Student: The target is a DUF3237 family protein from the Bacteroidota/Chlorobiota group, possibly a single domain of it.

Target sequence: METITKSLDINSAVKHLFDEEISLTGITEFGISWEDLISGNVVLPPQGTRFNIAFEGKVFGEKINGDIKGVDYLYVRSDGKFELNIQASILTDDGVMIHIQESGVSSPNPDGTAKLNLNLSFLTNSQEYNWLNQKQIWAVGIVDMVQGNVSMKCYTN

Starting minibinder: SYRKRFQEIVNTSESMKEKLERLIALLEEIAEKLGPDGDPVEDILEAAKDAFGDDLDDYDNANFLKFIQFVSALMSSEEIAKLD

Co-folded model of the target and the binder:
Amino acid sequence: METITKSLDINSAVKHLFDEEISLTGITEFGISWEDLISGNVVLPPQGTRFNIAFEGKVFGEKINGDIKGVDYLYVRSDGKFELNIQASILTDDGVMIHIQESGVSSPNPDGTAKLNLNLSFLTNSQEYNWLNQKQIWAVGIVDMVQGNVSMKCYTN
Amino acid sequence: SYRKRFQEIVNTSESMKEKLERLIALLEEIAEKLGPDGDPVEDILEAAKDAFGDDLDDYDNANFLKFIQFVSALMSSEEIAKLD
């Protein structure tokens, strides 16, 4: 039941894993400008559009702390919804590299924010962190697309 | 049991929207019974409502299935079994 591998939070069915504070650092556009998308000054084509959005930031948690960086290979659907497909890494404060794949959907708000719901999949060979390889991880948060800031809370089973 | 109620919701032939509505209600009940320990469940519920909303469609299927996988892992926990 409460084994060493499952002892992050023995009193909760959904356990907080870490928080993220992230800045967007660069955007590659594929025919529609990011500014026009955020301002609503664009008619989305029937195939949608894409942006590759680089980011970096910090991760804070009881067991995981470090620097995160990655790219969101964002698909913007013709109905305006975002499909996020993120490849990222955490360099922990103790020098371990952890790979993260993230996916989810989001509906942007008129005020230039969007709430994020992401499924996370971790991969590492580190014996200190490889317990992450078996976890179901869900992250929730908000992006301010005007300021280029993201705050996330990450939870595990 | 909550686990049985979850399985019944997932196994119906209802639309994804109808399943989401039932899952939200089930998770709200669980979060209430957990008291302060239900705060992470409430965070996930609020974010799921915002992301999926009432407008689930074919493009949302894969991400909805991943959400169902996360909820399934939650429903198999001993913490939830104790609420029954």

How does this 84-residue binder sit?

Tutor: All structures and outcomes here come from computation, not experiment. The binder lays its third and fourth helices across the target's strands. Its Ile44, Phe67 and Phe70 gather around target Trp138, while its Pro40, Val41 and Leu74 cover target Val14. Its Asp43, Asp50 and Asp60 pair with basic target residues. We compare each mutant with the baseline, the best design so far.

Student: Binder Phe70, in helix 4, rests against target Gln136, Trp138 and Thr156. What does F70L do?

Tutor: It is predicted to weaken binding, and no reliable pose emerges. Leucine is hydrophobic too, but probably cannot replace the ring's broad, flat surface.

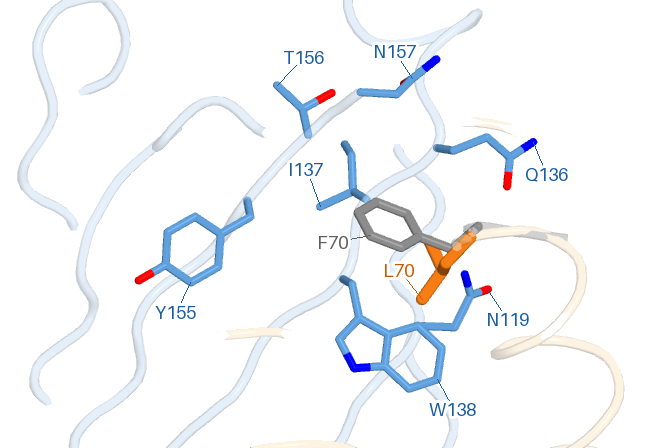
F70L overlaid on the baseline pose near Gln136, Trp138 and Thr156, with the old side chain gray, the new one orange and target residues blue. Each close-up shows one of several predicted models, with close polar atoms joined by dashes; a bond that most other predictions lack is treated as absent in the text.

Student: And I44T+F70I? Besides that ring, it changes Ile44 in helix 3, which touches target Trp138 and Tyr155.

Tutor: The pair is predicted to destabilize the complex, leaving the binder's placement uncertain. Both substitutions remove nonpolar surface beside Trp138, so either could be responsible.

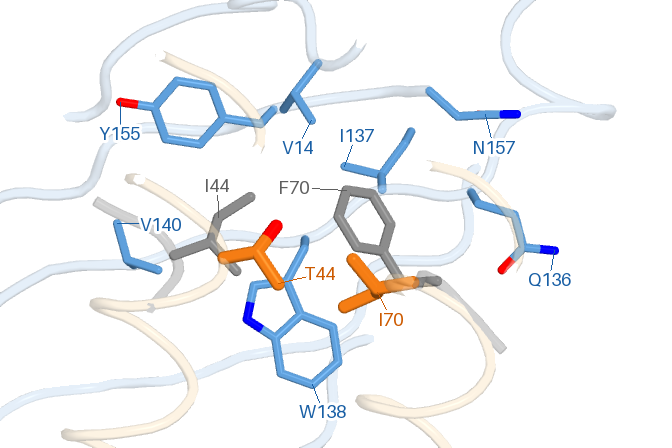
I44T+F70I overlaid on the baseline pose near target Trp138 and Tyr155.

Student: Ala47 lies against target Asn117 and Val140, its backbone hydrogen-bonding to Asn117. Asn63 touches target Val105 and hydrogen-bonds to the Gly104 backbone. What about A47T+N63T?

Tutor: Binding is predicted to weaken, with no dependable pose. Branched threonine may crowd position 47 or fall short at 63, and it suits helices poorly.

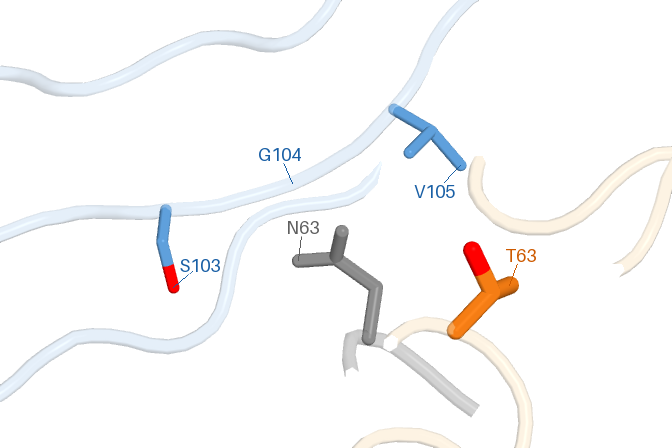
N63T overlaid on the baseline pose near target Ser103, Gly104 and Val105.

Student: In helix 4, Asp60 forms salt bridges with target Arg77 and Lys81, and Phe67 leans on Trp138. How does D60I+F67V fare?

Tutor: It is predicted to destabilize the complex, and the model finds no clear arrangement. A complementary charge and an aromatic ring disappear together, so their costs cannot be separated.

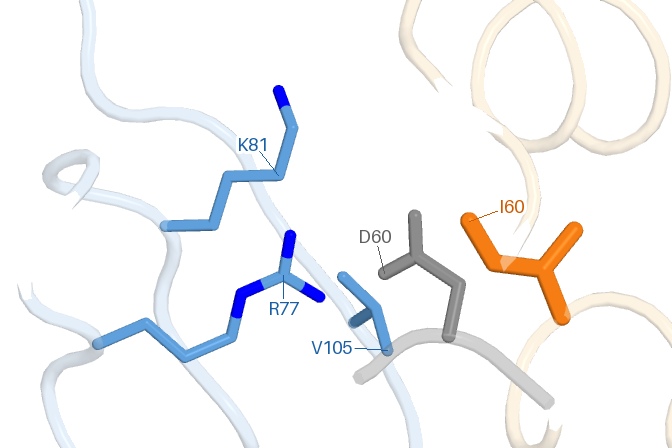
D60I beside target Arg77, Lys81 and Val105.

Student: Suppose Phe70, beside target Trp138, turns polar with F70Q?

Tutor: That is predicted to weaken binding, again without a trustworthy pose. An amide is presumably a poor replacement for a ring against tryptophan.

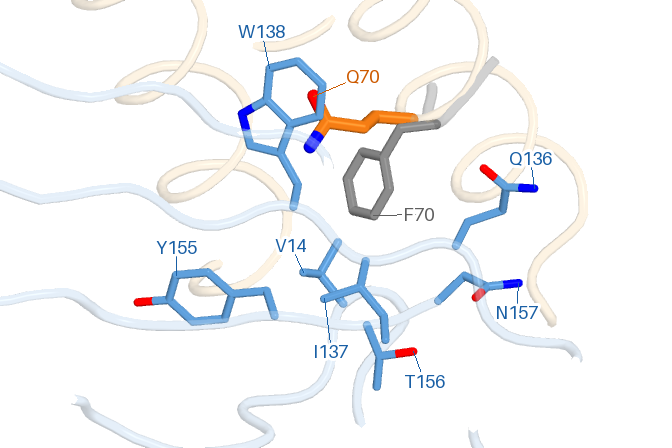
F70Q overlaid on the baseline pose near target Gln136, Trp138 and Thr156.

Student: Val41 in helix 3 touches only target Val14. What happens with V41A?

Tutor: The complex is predicted to be destabilized, and the docking becomes doubtful. Losing two methyl groups may expose Val14 or loosen the binder's own packing.

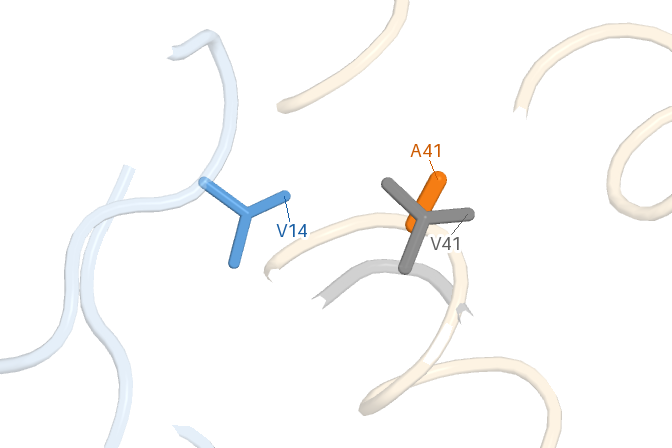
V41A overlaid on the baseline pose near target Val14.

Student: Lys66 in helix 4 hydrogen-bonds to target Ser103 and lies along Asn119. What about K66M?

Tutor: It is predicted to weaken binding, and the pose is unresolved. Methionine has similar reach but lacks the amino group, which these polar neighbors probably favor.

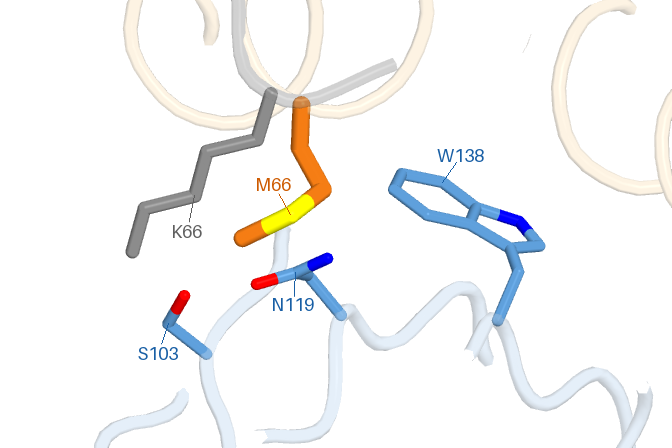
K66M overlaid on the baseline pose near target Ser103, Asn119 and Trp138.

Student: Pro40 in helix 3 nestles against target Val14 and Tyr155. And P40F?

Tutor: This mutant is predicted to destabilize the complex, with no convincing placement. Phenylalanine may be too bulky, or proline may help shape the helix. The starting design remains the baseline.

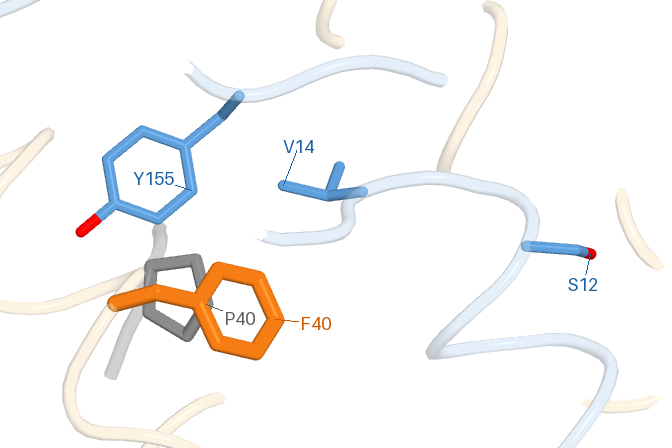
P40F beside target Ser12, Val14 and Tyr155.

Student: Tyr59 in helix 4 only grazes target Arg77 and Glu83. What does Y59K do?

Tutor: It is predicted to strengthen binding greatly and becomes the baseline. Lys59 lies along Arg77, despite their like charges, and forms a salt bridge with target Asp79. Binder Phe52 and Asp55 gain bonds to target Lys81, and Ala51 reaches Val105, while the Ala47 hydrogen bond and a salt bridge from Asp57 to Arg77 vanish. The Asp79 pairing does not persist in later models, so a broader resettling may matter more.

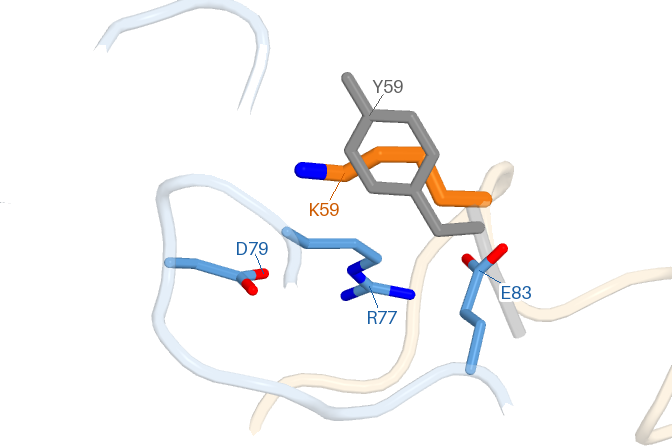
Y59K beside target Arg77, Asp79 and Glu83.

Student: Late in helix 4, Ala73 touches target Gln136 and Asn157, and Leu74 covers Ala13 and Val14. How about A73G+L74I?

Tutor: The pair is predicted to stabilize the complex, and both substitutions are kept. Gly73 hardly meets the target, and Ile74 retains only Val14. However, binder Phe70 now reaches target Ile137 and hydrogen-bonds through its backbone to Asn157. Together they may let the helix settle closer.

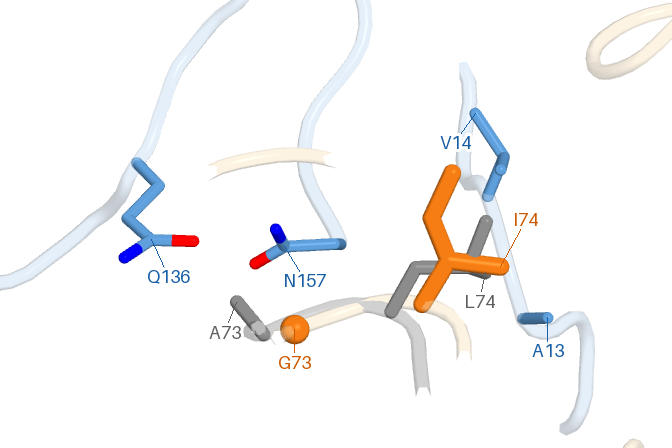
A73G+L74I beside target Ala13, Val14, Gln136 and Asn157.

Student: With Phe70 now spanning target Gln136 to Trp138, Thr156 and Asn157, and Ile74 on Val14, what does F70L+I74L do?

Tutor: It is predicted to weaken binding sharply, and no credible pose remains. I suspect the lost ring, since F70L alone was unfavorable earlier, though I74L may contribute.

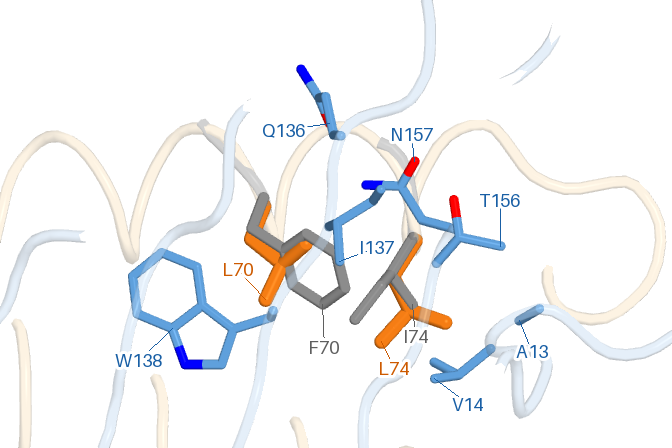
F70L+I74L overlaid on the baseline pose near target Val14, Trp138 and Asn157.

Student: And F70I alone, at that same patch around target Trp138?

Tutor: The complex is predicted to be strongly destabilized, with the binder's position in doubt. Hydrophobicity alone seems insufficient, which points to the ring's size and shape.

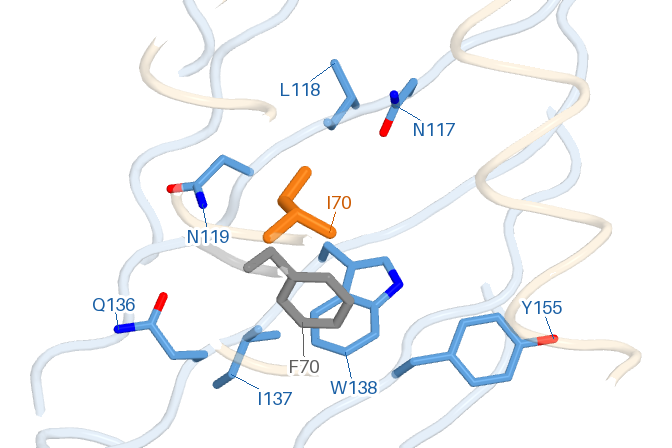
F70I beside target Gln136, Ile137 and Trp138.

Student: Lys59 lies along target Arg77, and Asp60 pairs with Arg77 and Lys81. What about K59L+D60G?

Tutor: Binding is predicted to weaken greatly. Leu59 shifts to target Glu83 and Val105, and Gly60 makes no lasting contact. Binder Phe52 reaches Trp138 as Lys66 leaves it, among other rearrangements. The lost salt bridges probably hurt, but both positions changed.

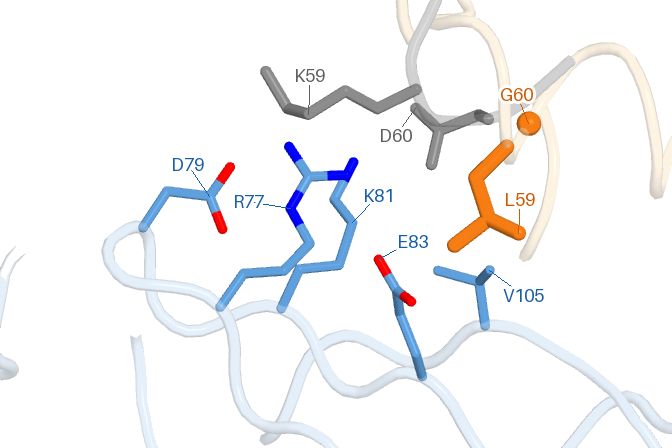
K59L+D60G beside target Arg77, Lys81, Glu83 and Val105.

Student: In helix 3, Ala51 touches target Val105 and Asn117, and its backbone bonds to Ser107. Phe52 touches Val105, with a backbone bond to Lys81. How does A51D+F52T fare?

Tutor: It is predicted to destabilize the complex. Neither new residue holds a steady contact. Binder Asp57 regains target Arg77, but Lys59 leaves it and Asn63 slips off Gly104. Polar side chains likely suit the Val105 surface poorly.

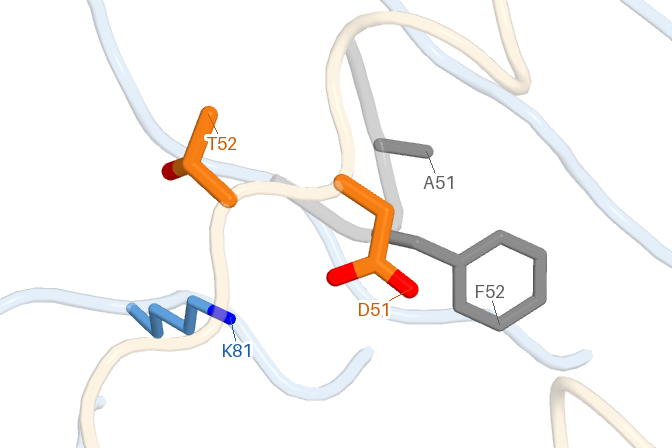
A51D+F52T near target Lys81, with the old binder overlaid on the new pose.

Student: Asp37 in helix 3 has no consistent target contact, while Phe70 sits against Trp138 and its neighbors. What about D37F+F70L?

Tutor: The pair is predicted to weaken binding severely, without a reliable pose. Whatever Phe37 does, it apparently cannot compensate for the missing ring at 70.

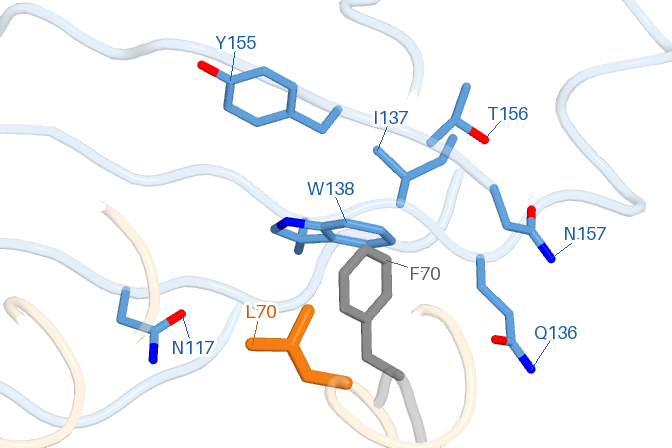
F70L beside target Gln136, Trp138 and Asn157.

Student: What if Lys59, alongside target Arg77, changes by itself, as K59F?

Tutor: That is predicted to destabilize the complex greatly. Phe59 moves to target Glu83, Gly104 and Val105, while binder Ile44 loses Trp138, Asn63 loses Gly104 and Ser77 loses Ala13. Tyrosine, leucine and phenylalanine all lean toward Glu83, so bulky uncharged residues here may seat the binder less well.

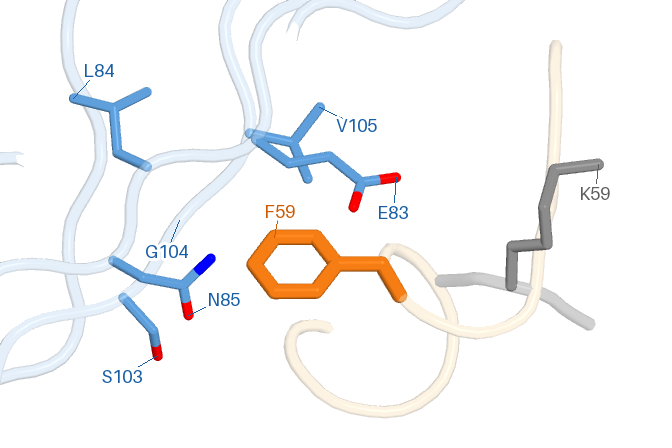
K59F near target Glu83, Gly104 and Val105, with the old binder overlaid on the new pose.

Student: Asp50 in helix 3 lies against target Lys115 and forms a salt bridge with it. What does D50S do?

Tutor: It is predicted to strengthen binding, and it joins the baseline. Ser50 still touches Lys115, without the charge pair. Binder Ala51 gains a backbone-to-backbone hydrogen bond with target Ser107, and the Asp55 backbone bonds to Lys81. A smaller side chain may allow a closer approach worth more than the salt bridge.

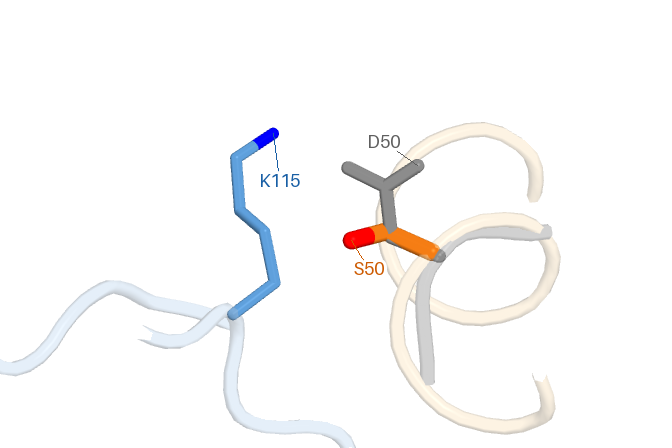
D50S beside target Lys115.

Student: Ser50 touches target Lys115, and the backbone of loop residue Asp55 bonds to Lys81. And S50G+D55N?

Tutor: The pair is predicted to stabilize the complex and is carried forward. Gly50 just brushes target Ser107 and Lys115, and Asn55 keeps the backbone bond. Binder Gln69 loses a hydrogen bond to target Gln136, and Phe70 leaves Ile137. These contacts do not explain the gain or show which substitution provides it.

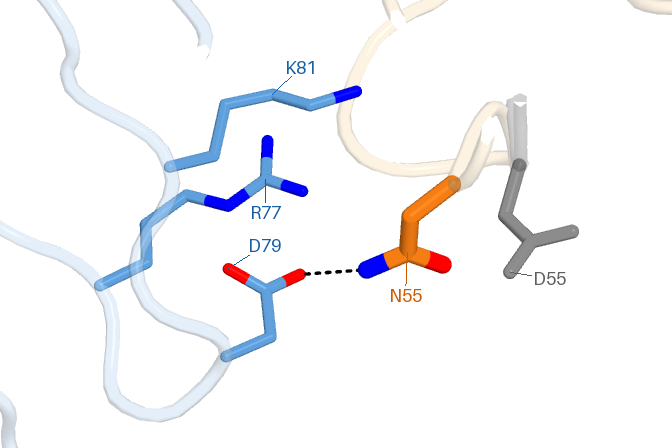
D55N beside target Arg77, Asp79 and Lys81.

Student: Which design comes out best?

Tutor: That one, carrying D50G+D55N+Y59K+A73G+L74I relative to the start. It is predicted to bind far more strongly, with a confidently modelled interface.

Final sequence: SYRKRFQEIVNTSESMKEKLERLIALLEEIAEKLGPDGDPVEDILEAAKGAFGDNLDDKDNANFLKFIQFVSGIMSSEEIAKLD

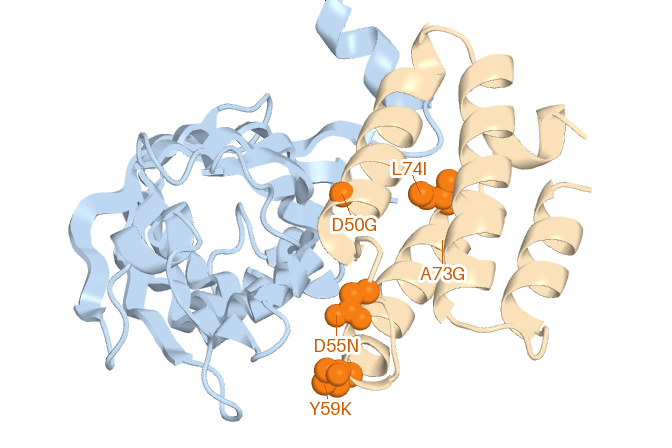
The final complex, with the target pale blue, the binder pale orange and side chains that differ from the start as orange spheres.

Student: So what does this target want from a binder?

Tutor: The predictions favor phenylalanine at binder position 70, against target Trp138, with Phe67 and Ile44 nearby and compact nonpolar residues at 40, 41 and 74 around target Val14. They favor Lys59 beside target Arg77, Lys66 reaching Ser103, and a small residue at 50, where helix 3 approaches Ser107.

The best model also keeps binder Asp60 paired with target Arg77 and Lys81, Ala47 on Asn117, Ala51 against Ser107, and Phe52 and Asn63 on Val105. Those, like positions 44, 67, 73 and 74, changed only in pairs, so their individual worth is less certain. Binder Asp43 pairs with target Lys153 but was never varied.

The predictions argue against leucine, isoleucine or glutamine at 70, bulky uncharged residues at 59, phenylalanine at 40, alanine at 41, methionine at 66, and making 51 and 52 polar together.